Substitutions in a nanobody designed against IbaG

The target is IbaG, a BolA family protein associated with iron metabolism. The site is a mostly helical surface with a few adjoining loop residues.

Target sequence: METNEIKDVLMQALALDEVHVTGDGSHFQAIVVGELFAGMSRVKKQQTVYAPLMEYIADNRIHALSIKAYTPEEWQRDRKLNGF

Starting nanobody: EVQLVESGGGLVQPGGSLTLSCAASGSISGIVHMAWYRQAPGKKRELVAGIYDNGVIGYMDSVKGRFTISRDNAKNSVYLQMNSLRAEDTAVYYCAAISIGRIPKMYWGQGTLVTVSS

On IbaG, the site takes in Gln12 to Ala15, Glu35 to Ala38, and a helical stretch from Lys44 to Met54. Numbering is sequential along each chain and follows no antibody scheme. All structures and binding changes here are computational predictions, with nothing measured.

1. The starting design is the current lead, and it receives I100D and R102K in CDR3. Ile100 rests against target Lys44 and Gln47, while Arg102 only grazes Gln47. Computed binding goes down sharply, and the variant cannot be placed reliably. Putting a charge where hydrocarbon was packed seems more disruptive than exchanging two basic residues, though the trial does not separate them.

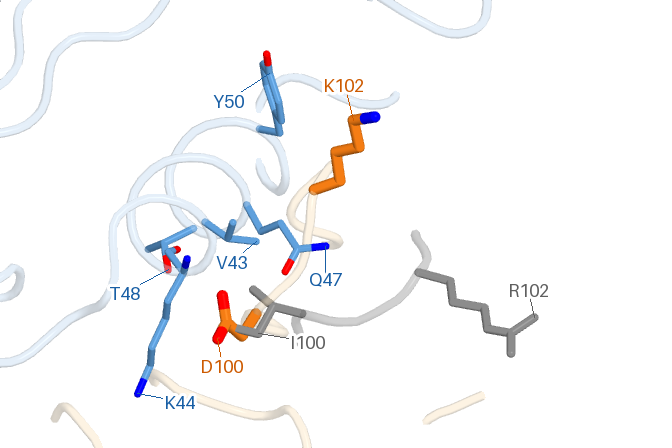
I100D and R102K are overlaid on the earlier pose, with old side chains gray, new ones orange, and target residues including Lys44 and Gln47 blue. Dashes in these pictures mark polar contacts in a single prediction; some don't hold up in repeat predictions, and the text doesn't count them.

2. G58S adds a small side chain in CDR2, where Gly58 has no consistent contact with IbaG. Computed binding goes up, making this the current lead. Ser58 brushes target Ala15, and the backbone of binder Arg45 gains a hydrogen bond to target Gln12. With so little direct contact, the benefit may come from serine restricting a flexible backbone.

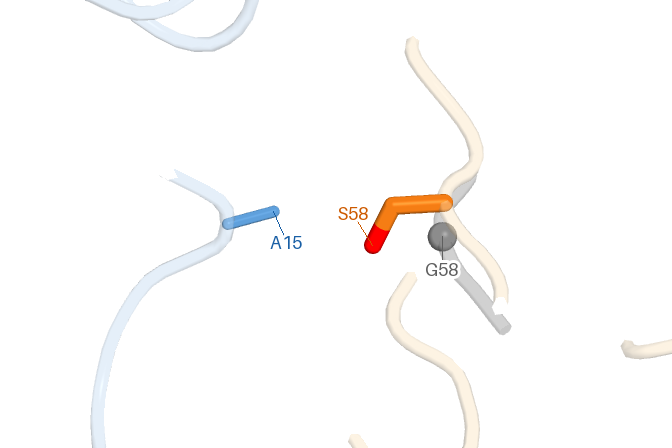
G58S is shown beside target Ala15.

3. N54V replaces a CDR2 asparagine that hydrogen-bonds to the backbone of target Leu36 and Ala38. Computed binding goes far down, with no dependable pose. Valine is similar in size but its side chain cannot hydrogen-bond, so the loop has probably lost a polar anchor.

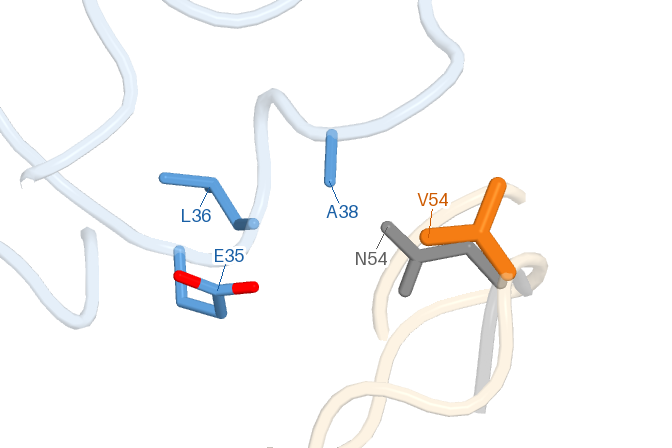
N54V is shown with target Glu35, Leu36 and Ala38.

4. G101R and P104I both alter CDR3. The Gly101 backbone hydrogen-bonds to target Gln47, and Pro104 lies against target Gln47, Tyr50, Ala51 and Met54. The pair sends computed binding steeply down and leaves the pose uncertain. Glycine and proline have unusual backbone preferences, so either substitution could distort the loop.

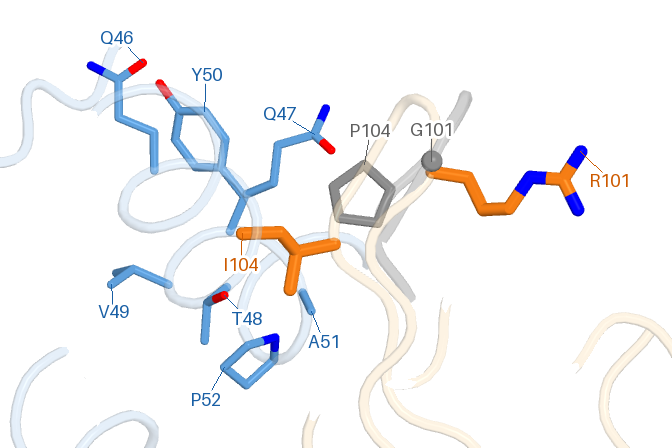
G101R and P104I are overlaid on the earlier pose near target Gln47, Tyr50 and Ala51.

5. H33L in CDR1 comes with I98F in CDR3. His33 lightly touches target Ala13, and Ile98 sits against target Ala51. Computed binding goes down by a wide margin. There is no trustworthy pose to inspect, but one possibility is that a rigid phenyl ring fits poorly against the helix.

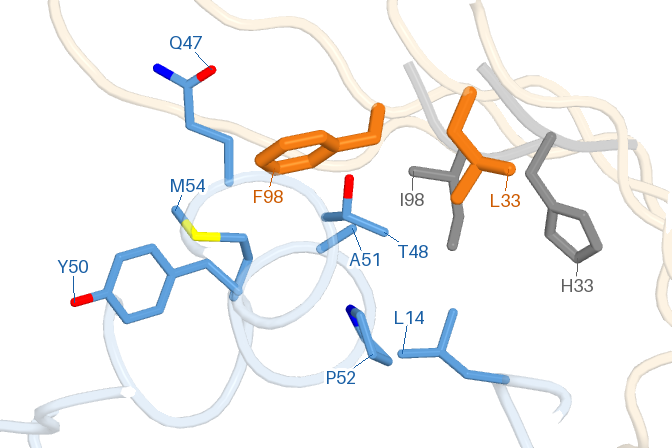
H33L and I98F appear with target residues including Leu14, Thr48 and Ala51.

6. D53Q is paired with the reversion S58G, both in CDR2. Asp53 forms a salt bridge with target Lys44, while Ser58 skims target Ala15. Computed binding goes down heavily, and no convincing pose emerges. Neutral glutamine cannot keep the charge pair, a likely cost, although undoing the earlier gain at position 58 probably contributes too.

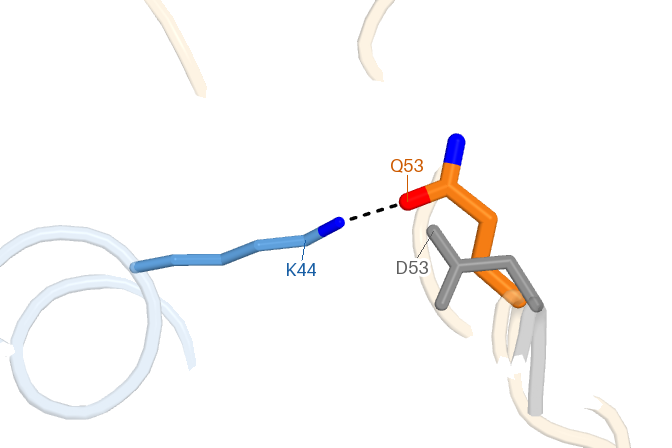
D53Q is shown with target Lys44.

7. V32W enlarges a CDR1 residue that leans on target Lys44. Computed binding goes down. Trp32 still meets Lys44, but the backbone hydrogen bond from binder Arg45 to target Gln12 disappears. The ring finds no additional partner and may shift how the nanobody sits.

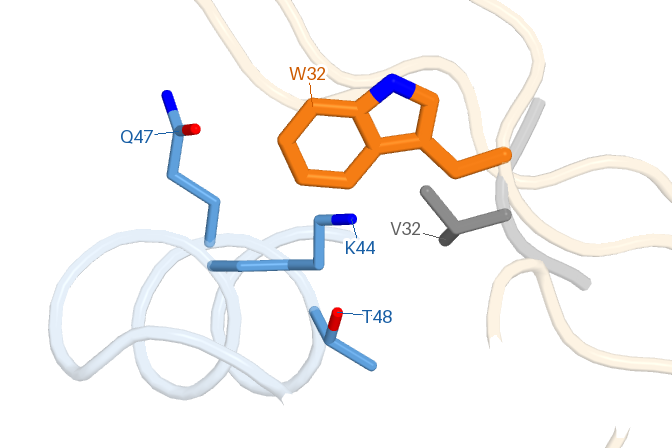
V32W appears alongside target Lys44, Gln47 and Thr48.

8. H33L returns, this time with K105R in CDR3. His33 and Lys105 make only glancing contact with target Ala13 and Ala51, respectively. Computed binding goes up, and both substitutions join the current lead. Leu33 grazes target Ala13 and Leu14, and Arg105 grazes Ala51. Binder Arg45 loses its bond to target Gln12, and binder Tyr52 its packing against target Ala15, so the contacts do not explain the gain. Leucine is evidently tolerated here, which points toward I98F as the problem in trial 5.

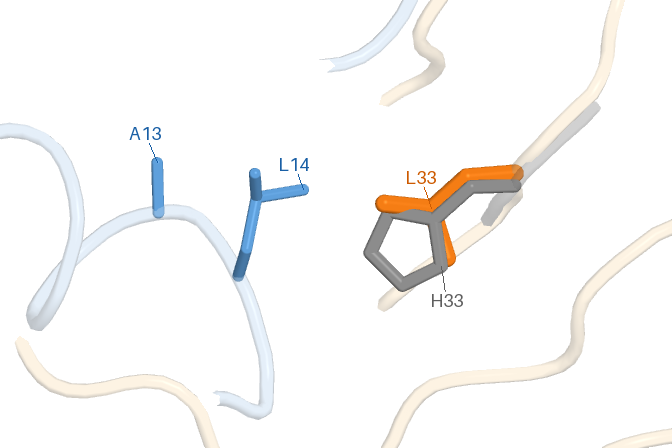
H33L is shown next to target Ala13 and Leu14.

9. S58W puts a large aromatic where serine just reaches target Ala15. Here computed binding goes down. Trp58 packs against Ala15, and binder Tyr37 gains a hydrogen bond to the target Gln12 backbone. However, binder Tyr37, Leu47 and Val56 lose their packing against target Ala13, Leu14 and Leu36, respectively. Serine may be small enough to fit, whereas tryptophan props neighboring surfaces apart.

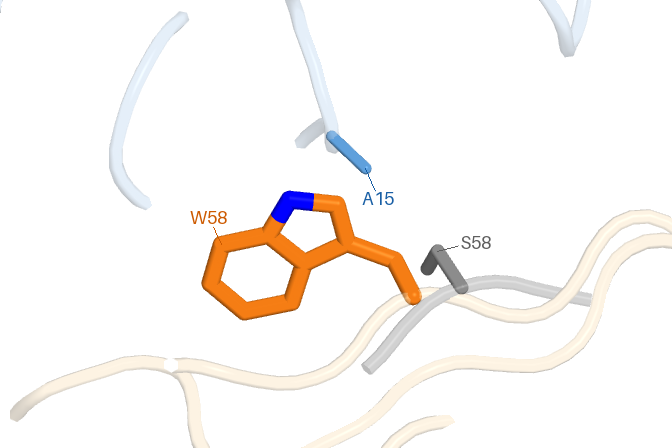
S58W is shown beside target Ala15.

10. I98W and P104Y bring aromatics into CDR3. In the current lead, Ile98 contacts target Ala51, and Pro104 contacts target Gln47, Ala51 and Met54. Computed binding goes a long way down, without a reliable pose. Crowding against the helix and loss of proline's constraint on the loop are both plausible causes.

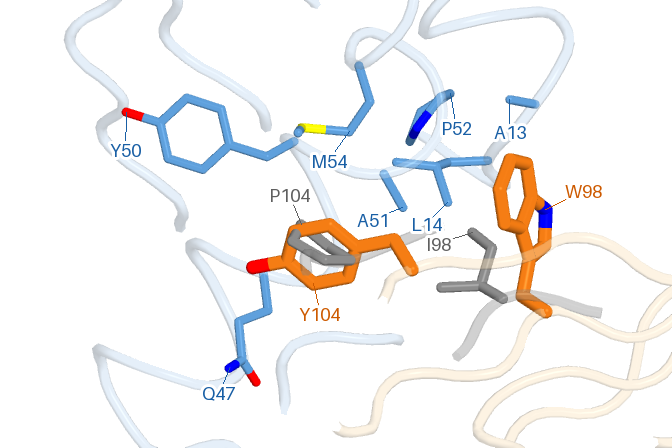
I98W and P104Y appear with target residues including Gln47, Ala51 and Met54.

11. N54Q and I100Y change the asparagine bonded to the backbone of target Leu36 and Ala38, and the isoleucine lying against target Lys44 and Gln47. Computed binding goes down sharply. Tyr100 keeps the same partners, but Gln54 loses the hydrogen bonds and rests on target Gly39 instead. Its extra methylene probably carries the amide out of position, although tyrosine may add its own cost.

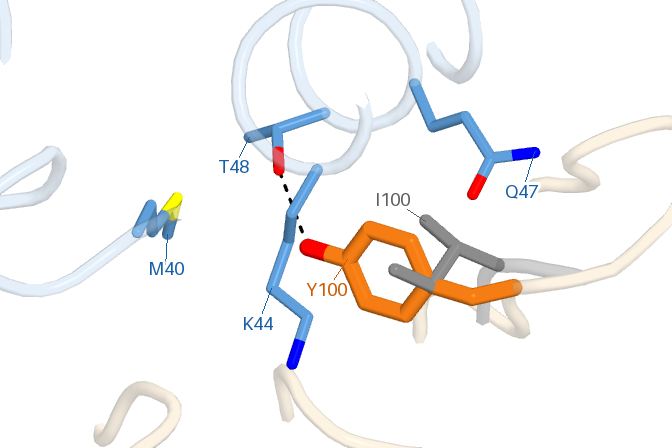
I100Y is shown with target Met40, Lys44, Gln47 and Thr48.

12. L33Y replaces the CDR1 leucine that lightly contacts target Ala13 and Leu14. The substitution takes computed binding down. Tyr33 hydrogen-bonds to the Ala13 backbone and packs against Leu14, while the binder's framework Leu47 loses its contact with Leu14. As in trial 9, a larger residue seems to gain contacts at a neighbor's expense.

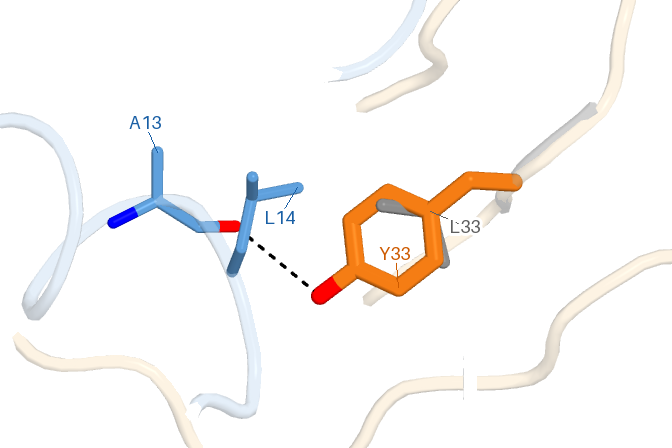
L33Y appears next to target Ala13 and Leu14.

13. P104K and R105I change adjacent CDR3 residues. Pro104 nestles against target Gln47, Ala51 and Met54, while Arg105 only brushes Ala51. Computed binding goes far down, and the pose is unresolved. Every variant lacking Pro104 has fared this way, suggesting that its compact ring matters, though each carried a second substitution.

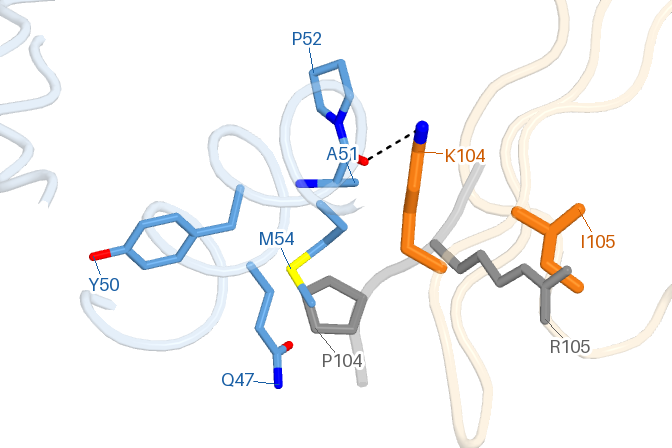
P104K and R105I are shown with target residues including Gln47, Ala51 and Met54.

14. I28T in CDR1 and S99N in CDR3 replace residues with no persistent target contact. Computed binding goes up, and the current lead takes on both. Neither Thr28 nor Asn99 contacts IbaG steadily, but binder Tyr52 regains its packing against target Ala15. An indirect effect on loop shape is possible, and neither substitution can be credited alone.

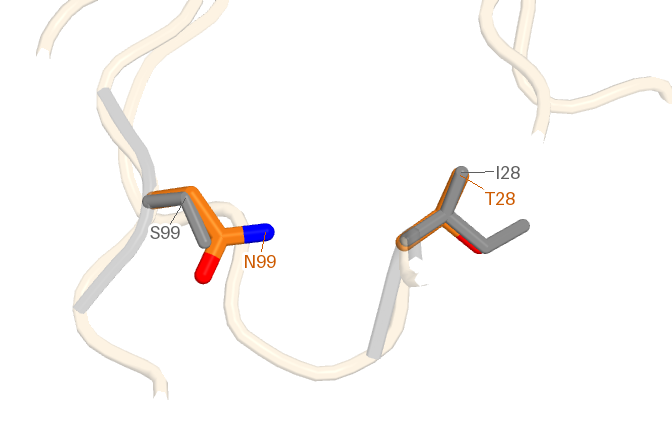
I28T and S99N are shown with no target residue near enough to draw.

15. N54H accompanies R105Y. Asn54 bonds to the backbone of target Leu36 and Ala38, and Arg105 sits at the edge of target Ala51. This time computed binding goes down. His54 keeps those bonds and adds contact with target Met40, Tyr105 meets target Met54, and binder Ile98 reaches target Thr48. Meanwhile, binder Tyr52 loses both its hydrogen bond and its packing with target Ala15, and binder Val56 leaves target Glu35. Histidine's ability to preserve the bonds may explain a milder drop than with valine or glutamine, while its ring may disturb the rest of CDR2. R105Y could also be responsible.

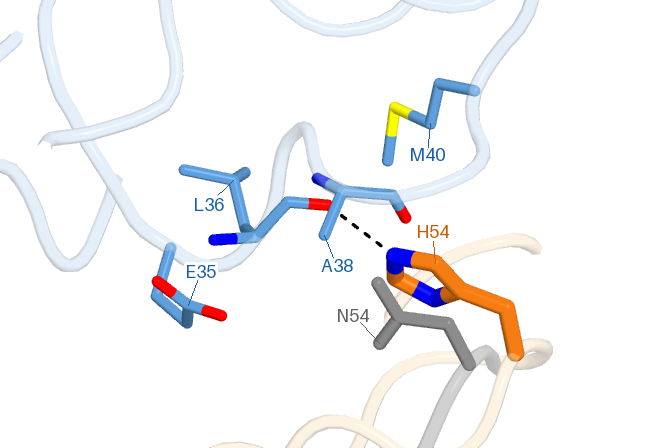
N54H is shown with target Glu35, Leu36, Ala38 and Met40.

16. V32T and I98L roughly preserve the size of two residues that rest on target Lys44 and Ala51, respectively. Computed binding goes down steeply. Both contacts survive and Leu98 adds target Thr48, but binder Leu47 loses target Leu14. These small shifts hardly explain so large a drop. Added polarity at position 32 or altered branching at 98 might be involved.

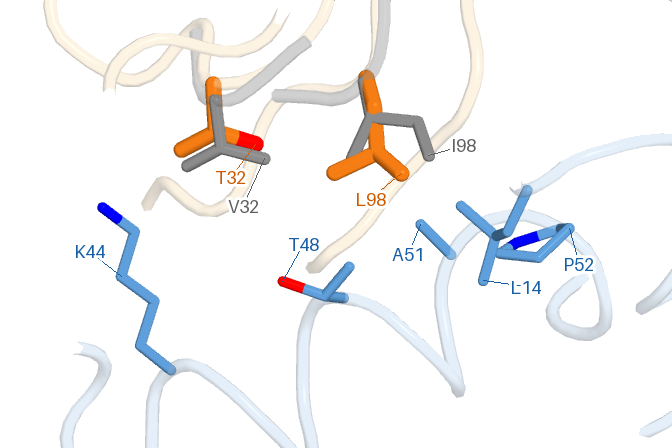
V32T and I98L appear with target residues including Lys44, Thr48 and Ala51.

The best design overall comes from trial 14 and carries I28T, H33L, G58S, S99N and K105R. Its computed binding is far above that of the start, and its interface is predicted with moderate confidence.

Final nanobody: EVQLVESGGGLVQPGGSLTLSCAASGSTSGIVLMAWYRQAPGKKRELVAGIYDNGVISYMDSVKGRFTISRDNAKNSVYLQMNSLRAEDTAVYYCAAINIGRIPRMYWGQGTLVTVSS

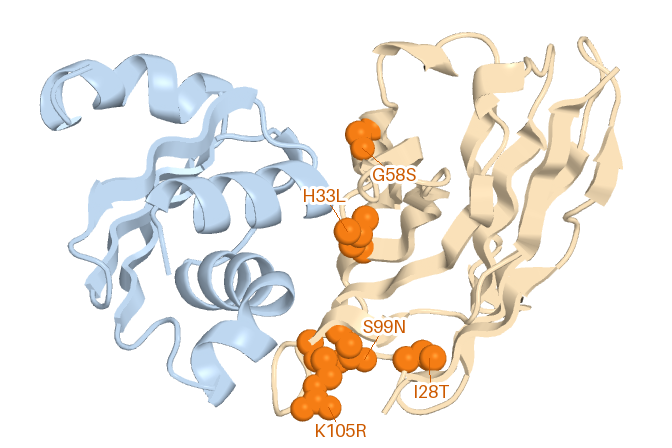
The final complex shows IbaG in pale blue and the nanobody in pale orange, with side chains that differ from the start as orange spheres.

Against this target, the predictions favor precise polar contacts in CDR2. That means a short hydrogen-bonding side chain, Asn54, for the backbone of target Leu36 and Ala38, and probably an acidic Asp53 opposite target Lys44. Beside them, binder Tyr52 bonds to the target Ala15 backbone, and binder Val56 covers target Glu35 and Leu36.

Along the target's Lys44 to Met54 stretch, they favor moderately sized nonpolar binder residues: Val32, Ile98, Ile100 and Pro104, with Gly101 retained in the loop. Most of that evidence comes from paired substitutions. Binder Ile103 and Met106 extend the packing, and framework Tyr37 and Leu47 cover target Ala13 to Ala15, although none of these was varied.

The predicted gains come from positions with little or no direct contact. The predictions argue against bulky aromatics at binder positions 32, 33 and 58, and probably against reshaping the CDR3 packing residues. A new contact is worth judging alongside whatever its neighbors lose.